User: The target is a UspA domain-containing protein.

Target sequence: MFQNILLPTDGSDQSLRAARLGIALAKQVGARVHGYHVSAPLAAVACFSDLIRHAADDYRDEAIHRAKQRLEAIHALASEADVPFDGDCTFDHRPYTAIVGAARQYGCDLIVMGTHGRTGLDRLVLGGETSKVLSCADIPVLVCH

Starting binder: DDPDVYVRIFKGGKINILTDDGVEEISVDLSYNPDDDDYLLIKAKKSQRKEILSLIIDALKNQ

Predicted structure:
């Protein structure tokens, strides 16, 4: 059945709820989980190279720190459930591309993710990234509201 | 050929399976979180829909 479950996170309560469900499923079937965080790159023109470089390094360091904290929250949930965990993060302007790519790279067979959809199914309001993951992934995707 | 299908699990255990042939409706007894109009959405291959649904229902019951 499932053996490798990808758990994308942005630190939101919705992504943590998705991670809890994904970890519960992993426990039940004996799977491991991969936490995955995508940070936005600093979209800057390099016209002030020294100033831009320092600001970009500070941004990058803080983004990595936030990503690690968010991944550690999922790690703590997985550890509590005795579910094996690995975490990774990347920078990408298009998080759905990174998420689908990570699922392939790590050999995942399920993606469990949250959504920002506020309305019911009749007004399907998926976050733009969630709807793109659903369109592009070639493995099952579980979306938690 | 194994098309994608969409499974929706609603509060109270109402389940809709949207296939290329129409909508299948199922009810199960779930104590899944009753807050708001939340639901789970599963995209999966049609051939796997019942097995995946069964695993997710079991996980929901064991939380």
């Amino acid at each position: 059945m499932f053996q490798n479950i990808l758990l994308p996170t942005d630190g939101s309560d919705q992504s943590l709820r998705a991670a809890r469900l994904g970890i519960a499923l992993a426990k039940q079937v004996g799977a491991r989980v991969h936490g995955y965080h995508v940070s936005a790159p600093l979209a800057a023109v390099a016209c002030f190279s020294d100033l831009i470089r320092h600001a970009a390094d500070d941004y990058r360091d803080e983004a990595i720190h936030r990503a690690k904290q968010r991944l550690e929250a999922i790690h703590a949930l997985a550890s509590e459930a005795d579910v094996p965990f690995d975490g990774d993060c990347t920078f990408d302007h298009r998080p759905y591309t990174a998420i689908v790519g990570a699922a392939r790279q790590y050999g995942c067979d399920l993606i469990v993710m949250g959504t920002h959809g506020r309305t019911g199914l009749d007004r399907l309001v998926l976050g733009g990234e969630t709807s793109k993951v659903l369109s592009c992934a070639d493995i099952p995707v579980l979306v938690c509201h | 050929d194994d098309p994608d299908v969409y499974v929706r699990i609603f509060k109270g255990g109402k389940i809709n399976i949207l296939t290329d042939d129409g909508v299948e409706e199922i009810s199960v007894d779930l104590s899944y979180n009753p807050d708001d109009d939340d639901y789970l959405l599963i995209k999966a291959k049609k051939s796997q829909r019942k097995e995946i649904l069964s695993l997710i229902i079991d996980a929901l019951k064991n939380q």

All structures and binding outcomes here are computed predictions, not laboratory measurements. What does N33W do to the binder?

Model: N33W is predicted to improve binding, and this design becomes the template. Neither Asn33 nor Trp33, in a binder loop, keeps a steady hold on the target, so the benefit may be indirect. Elsewhere, binder Asp37 now rests against target Cys144, binder Asp38 forms a backbone hydrogen bond with target His145, and binder Gln48 meets target Met1.

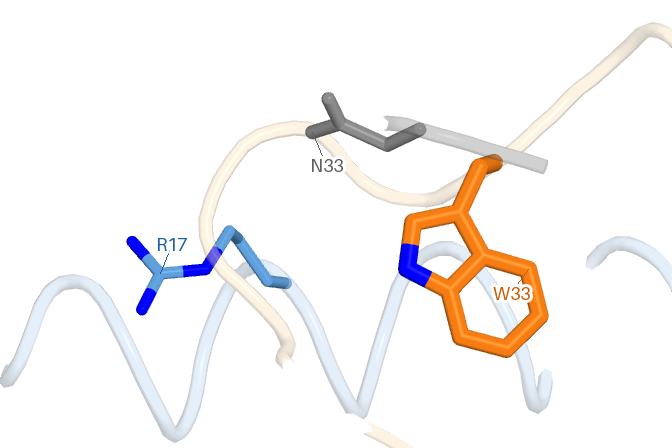
N33W near target Arg17, with the old side chain gray, the new one orange and the target blue. Here and below, any dashes link polar atoms that lie close in one sampled model; the text goes by what most predictions agree on, which may be fewer bonds.

User: What happens with R8A/L40P?

Model: R8A/L40P is predicted to impair binding severely, leaving no reliable bound structure. Binder Arg8 has no lasting target contact, but Leu40, in the binder's fourth strand, packs against target Leu21 and Cys144. That strand pairs with a target strand through backbone hydrogen bonds. Proline fits strands poorly and is the likelier culprit, though the mutations are not separated.

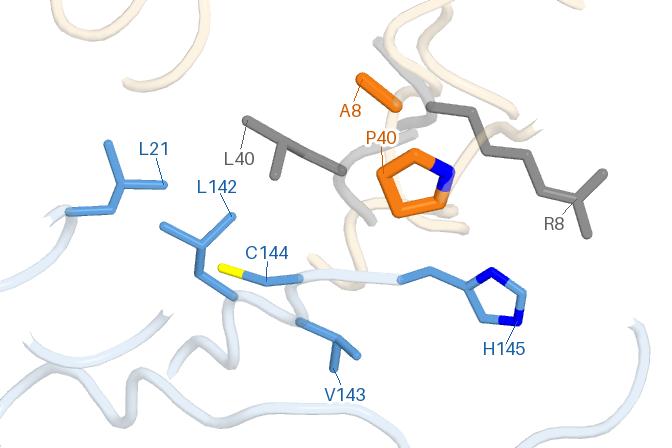
R8A/L40P overlaid on the template's pose, with target Leu21 and Leu142 through His145.

User: And K43L?

Model: K43L greatly impairs predicted binding. From the fourth strand, binder Lys43 lies against target Leu134, hydrogen-bonds to the backbone of target Leu134 and Ala137, and pairs its own backbone with target Val141. Leucine has no amino group to offer those carbonyls, which probably explains why the binder can no longer be placed with confidence.

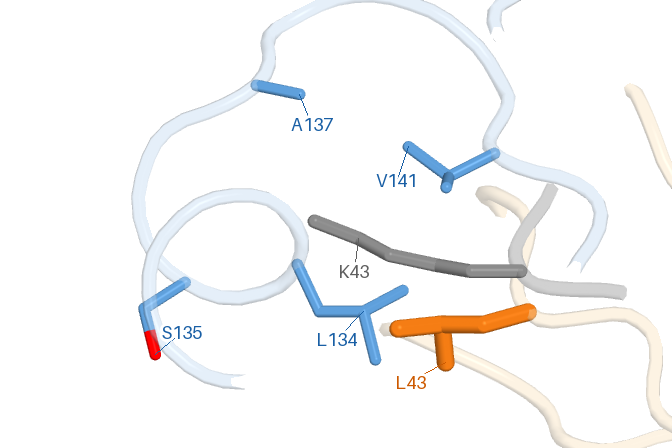
K43L beside target Leu134, Ser135, Ala137 and Val141.

User: How does Y39A fare?

Model: Y39A is expected to impair binding sharply. Binder Tyr39, also in the fourth strand, shares a backbone hydrogen bond with target His145 and packs against it. Alanine keeps the bond but loses the packing, suggesting that the ring matters in its own right. The hydrogen bond from binder Ala59's backbone to target Gln28 also disappears.

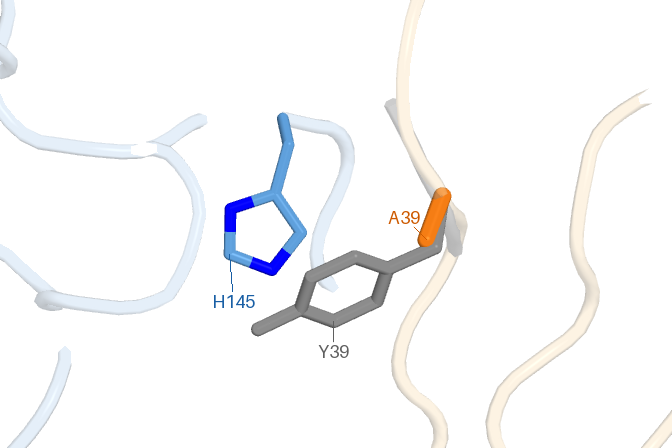
Y39A next to target His145.

User: What about A59F/L60I?

Model: A59F/L60I improves predicted binding and joins N33W in the template. In the binder's helix, Ala59 touches target Leu25 and bonds to Gln28, whereas Phe59 spreads across Leu21, Ala24, Leu25 and Gln28 of the target helix. Binder Leu60 only grazes target Leu21, and Ile60 has no steady contact. Binder Asp58 gains a hydrogen bond to target Gln28, as does binder Tyr39 to target His145. Fuller coverage of a mostly hydrophobic patch plausibly helps, but neither mutation is tested alone.

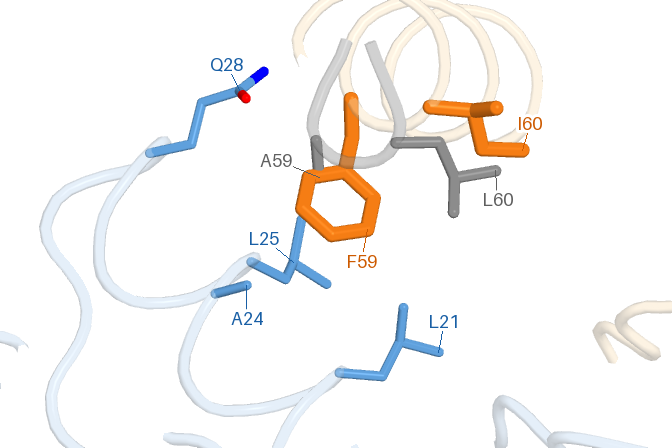
A59F/L60I with target Leu21, Ala24, Leu25 and Gln28.

User: What comes of K43A/E51L?

Model: K43A/E51L is predicted to impair binding heavily, and no dependable complex emerges. Alanine cannot make binder Lys43's side-chain hydrogen bonds, while E51L replaces a helix residue that leans on target Met1. The K43L result suggests that losing the lysine could be enough, so the effect of Leu51 is unknown.

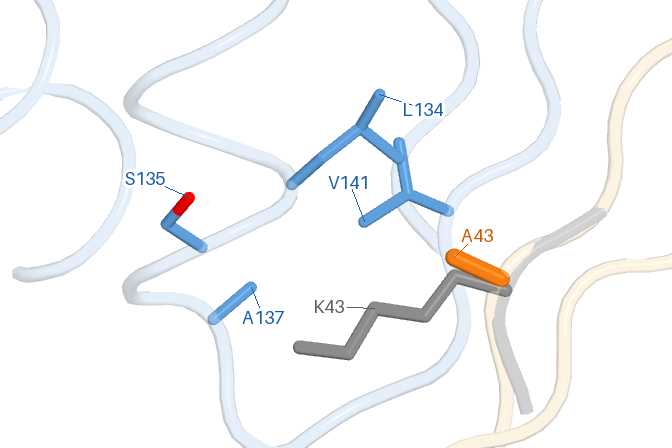
K43A with target Leu134, Ser135, Ala137 and Val141.

User: What does L41W do?

Model: L41W strongly impairs modelled binding. Binder Leu41, in the fourth strand, touches target Val143 and pairs with its backbone. Tryptophan keeps both interactions, reaches target Leu126 and Leu134, and hydrogen-bonds to target His145. However, binder Lys43 loses its bond to target Ala137. The bulky ring may disturb that neighboring anchor, costing more than the added contacts return.

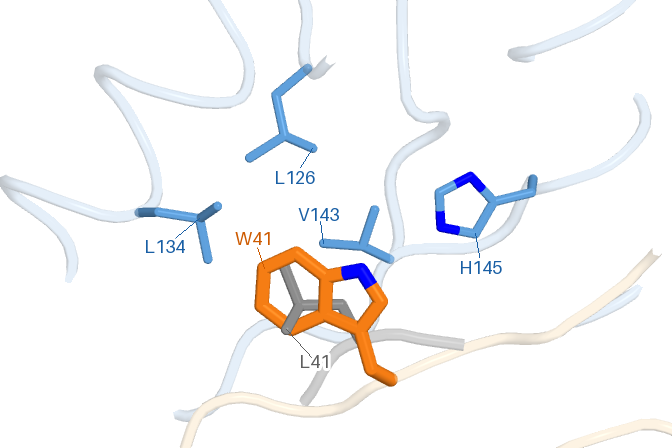
L41W among target Leu126, Leu134, Val143 and His145.

User: And D36P/L41R?

Model: D36P/L41R is predicted to impair binding by a wide margin. Binder loop position 36 has no stable contact before or after. Arg41 keeps the backbone bond to target Val143 but stops packing against it. Binder Asp37 also loses its salt bridge to target Arg17, and binder Tyr39 its backbone bond to target His145. A charge on a hydrophobic surface, a loop stiffened by proline, or both could be responsible.

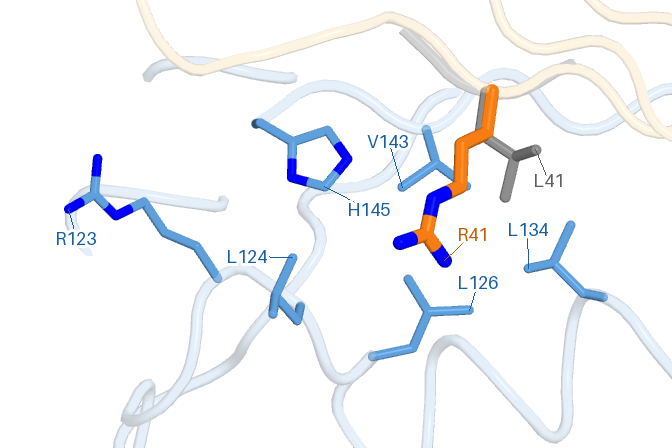
L41R with target Arg123, Leu124, Leu126, Leu134, Val143 and His145.

User: How does Y39D/L40Y turn out?

Model: Predicted binding is greatly impaired by Y39D/L40Y. Binder Tyr40 touches target Leu21 and Leu142 as well as Cys144, the leucine's partner. Yet Asp39 gives up the tyrosine's packing and hydrogen bonds with target His145 and merely brushes other residues. Binder Asp37's salt bridge to target Arg17 goes too. Loss of the ring at 39 fits the Y39A result, although Tyr40 may contribute.

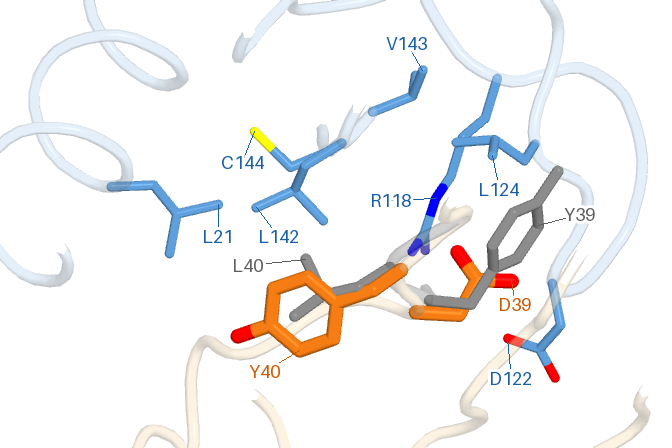
Y39D/L40Y with target Leu21, Leu124, Leu142, Val143 and Cys144.

User: What about K43I/F59Y?

Model: K43I/F59Y is expected to impair binding drastically, with no trustworthy bound arrangement. Isoleucine removes binder Lys43's hydrogen-bonding tip, and tyrosine adds a hydroxyl to the ring facing target Leu21 and Leu25. The earlier lysine replacements point to position 43, so this says little about Tyr59.

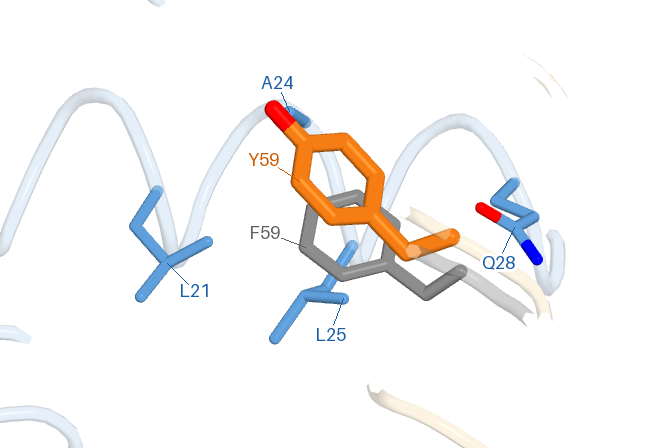
F59Y beside target Leu21, Ala24, Leu25 and Gln28.

User: What is the effect of I42L/L55V?

Model: I42L/L55V is predicted to improve binding, and both mutations enter the template. In the binder strand, Ile42 packs against target Leu142, while Leu42 only skims it and Val141. In the binder helix, Val55 keeps target Met1 but gives up Phe2 and Val29. Binder Ile56 regains contact with target Leu142, and binder Leu41 stops packing against target Val143. Since both mutated residues touch less than before, the contacts do not readily explain the gain.

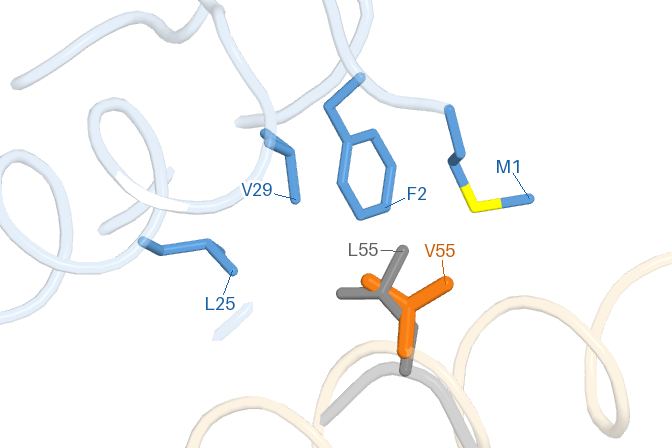
L55V with target Met1, Phe2, Leu25 and Val29.

User: And G22S/F59V?

Model: G22S/F59V leaves predicted binding about the same, so the template stays. Binder position 22, in the third strand, has no steady target contact either way. Val59 loses target Leu21 but still covers Ala24, Leu25 and Gln28, while binder Asp58 drops its bond to Gln28. A smaller hydrophobic side chain apparently serves here too.

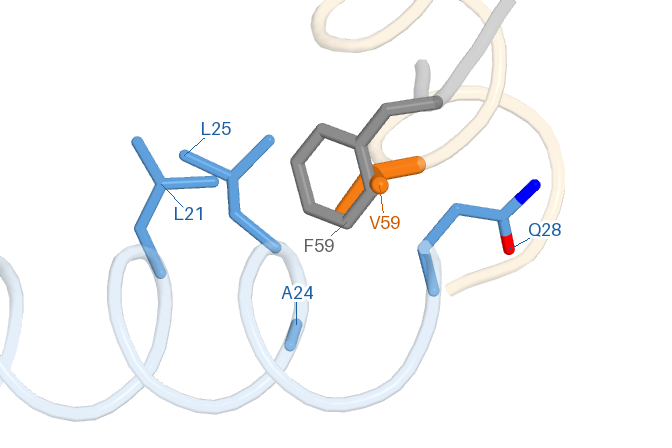
F59V facing target Leu21, Ala24, Leu25 and Gln28.

User: What happens with I9V/L18Y?

Model: I9V/L18Y makes little difference to predicted binding and is not kept. These positions, in the binder's first and second strands, do not engage the target before or after, which probably explains the tolerance.

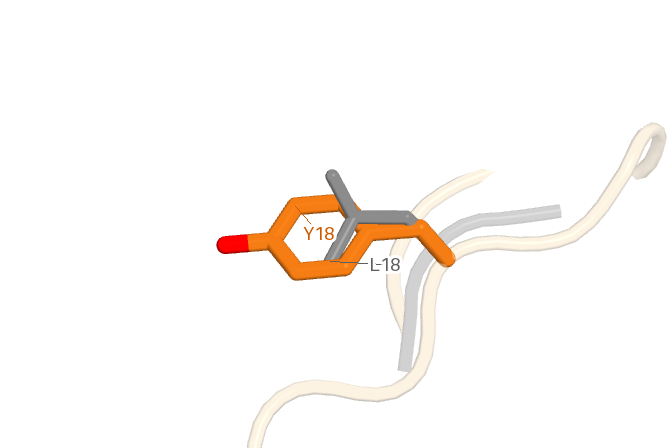
L18Y, with no target residue near enough to draw.

User: How about Y39H/E51K?

Model: With Y39H/E51K, expected binding is essentially unchanged, and the template stands. Binder His39 preserves both the backbone bond and the packing with target His145, which supports the idea that a ring is what counts there. Binder Lys51 rests on target Met1 as glutamate does, so that contact seems indifferent to the sign of the charge.

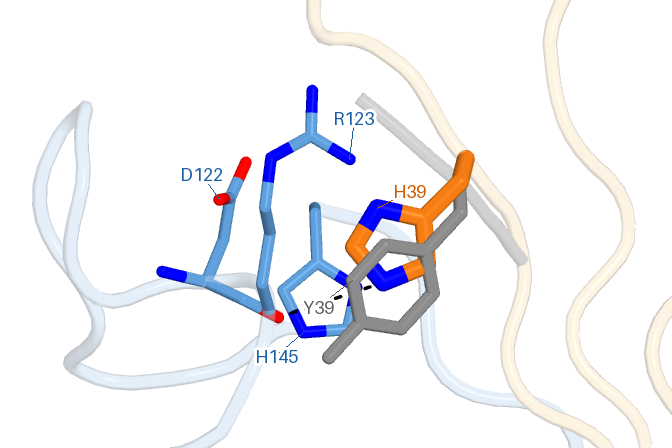
Y39H near target Asp122, Arg123 and His145.

User: What does P34V/L41W do?

Model: P34V/L41W is predicted to impair binding severely. In the binder loop, Val34 loses proline's faint touch on target Leu21. Trp41 trades target Leu126 for Leu134 and Val143 while keeping its backbone bond, and binder Ile56 comes away from target Leu142. L41W is also harmful alone, so excess bulk at 41 is the likely cause.

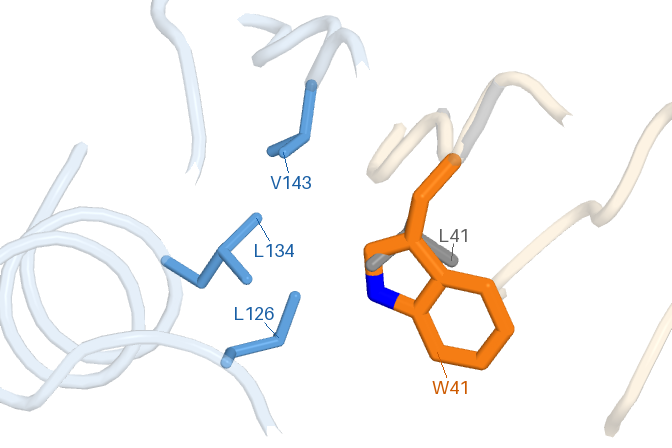
L41W beside target Leu126, Leu134 and Val143.

User: And D36N/L40P?

Model: D36N/L40P badly impairs predicted binding, and the binder finds no convincing position. Binder Asp36 only grazes target Arg123, whereas Leu40 sits against target Leu142 and Cys144. Both designs carrying Pro40 behave alike, which points to disruption of the pairing strand.

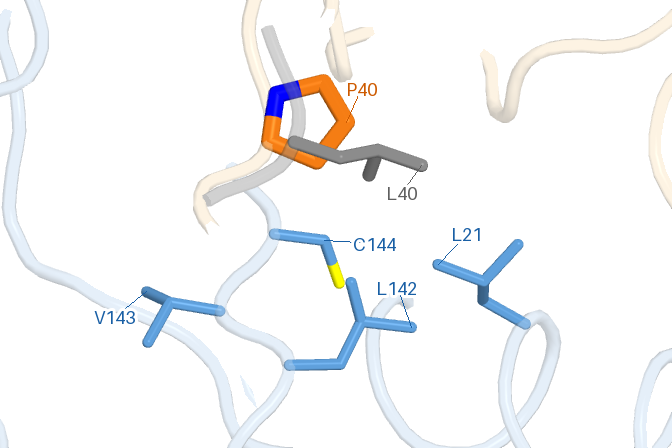
L40P with target Leu21, Leu142, Val143 and Cys144.

User: What comes of Y6I/L42Y?

Model: Predicted binding holds roughly level with Y6I/L42Y, and neither mutation is carried forward. In the binder's first strand, Ile6 loses a marginal contact with target Leu134. Tyr42 packs against target Leu142 more fully than leucine, and binder Leu41 and Ala44 gain contacts, but binder Ile56 loses Leu142. These shifts may cancel out.

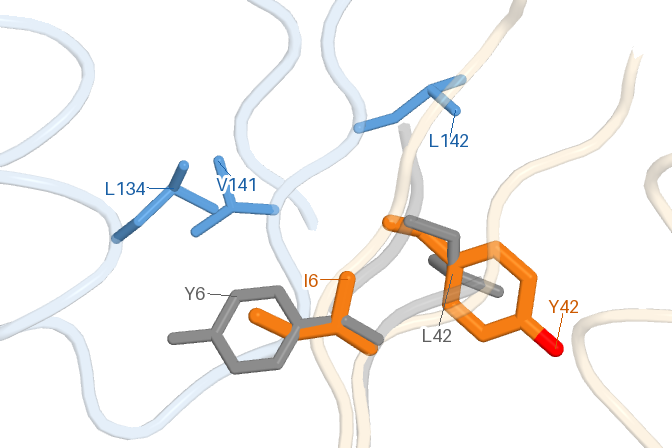
Y6I/L42Y with target Leu134, Val141 and Leu142.

User: How does R8K/D36V fare?

Model: R8K/D36V is predicted to improve binding and becomes the template. Binder position 8 still has no steady contact. Where Asp36 only brushes target Arg123, Val36 settles against target Cys144. Neighboring binder Asp35 now engages target Arg17 through packing, a salt bridge and a backbone hydrogen bond. A small hydrophobic residue may seat this loop better, though a contribution from Lys8 cannot be excluded.

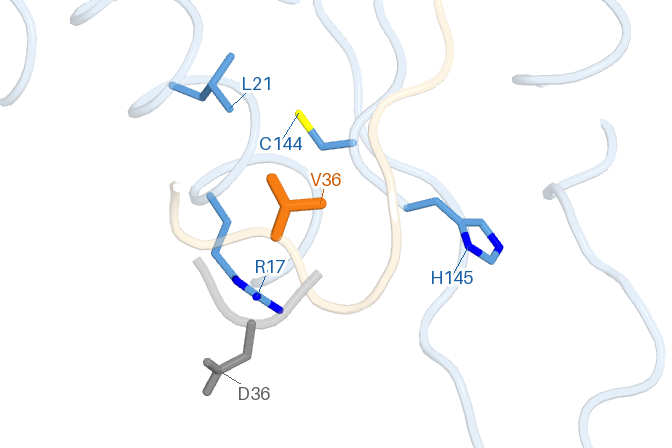
D36V, with the earlier binder overlaid on the new pose, near target Arg17, Leu21, Cys144 and His145.

User: What about L42R/E51R?

Model: L42R/E51R is expected to impair binding greatly, yielding no credible complex. Binder Leu42 lightly touches target Pro140, Val141 and Leu142, a nonpolar stretch ill suited to arginine's charge. Binder Glu51 rests on target Met1, and since lysine is tolerated there, Arg42 is the stronger suspect.

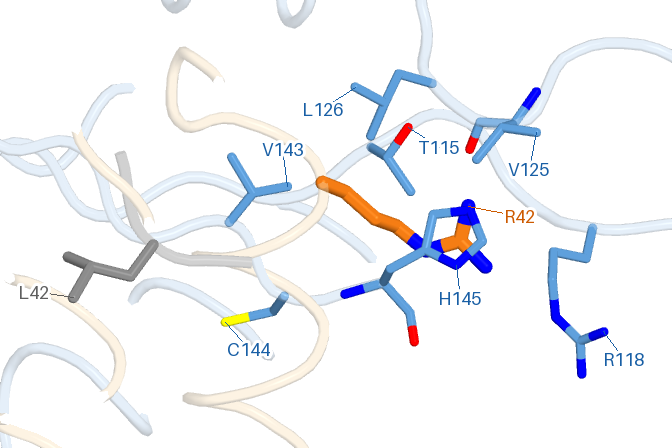
L42R overlaid on the template's pose, with target Arg118, Val125, Leu126 and Val143 through His145.

User: Which design is best overall?

Model: The design carrying R8K/N33W/D36V/I42L/L55V/A59F/L60I is predicted to bind far better than the starting binder, and its interface is modelled with confidence.

Its sequence: DDPDVYVKIFKGGKINILTDDGVEEISVDLSYWPDVDDYLLLKAKKSQRKEILSVIIDFIKNQ

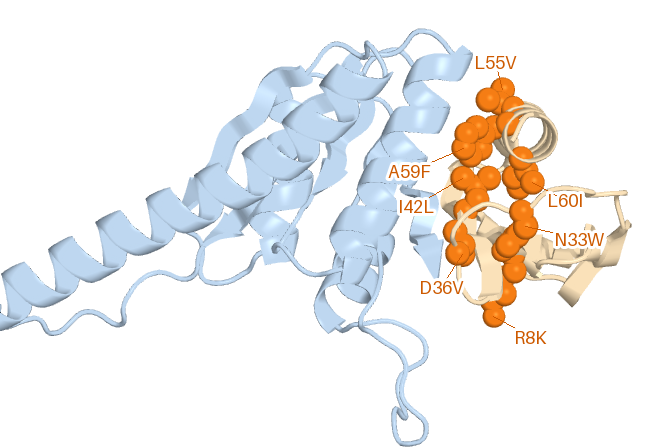
The whole final complex, with the target pale blue, the binder pale orange and side chains that differ from the start as orange spheres.

User: What does this target want from a binder?

Model: The predictions favor a binder strand whose backbone pairs with target Val141, Val143 and His145. Along it, they favor Lys43 to reach the backbone of target Leu134 and Ala137, a tyrosine or histidine ring at 39 against target His145, and leucines at 40 and 41. Position 42 accepts isoleucine, leucine or tyrosine.

Beside the strand, they favor a helix with Ile52, Val55 and Ile56 covering target Met1, Phe2, Pro140 and Leu142, and phenylalanine or valine at 59 over target Ala24 and Leu25. In the binder loop, they favor Trp33 despite its lack of steady contact, Val36 against target Cys144, and Asp35 and Asp37 paired with target Arg17. Several of these preferences rest on paired mutations and are less certain.

They disfavor replacing binder Lys43, removing the ring at 39 and placing tryptophan at 41. Proline at 40 and arginine at 41 or 42, seen only alongside other mutations, are probably best avoided too.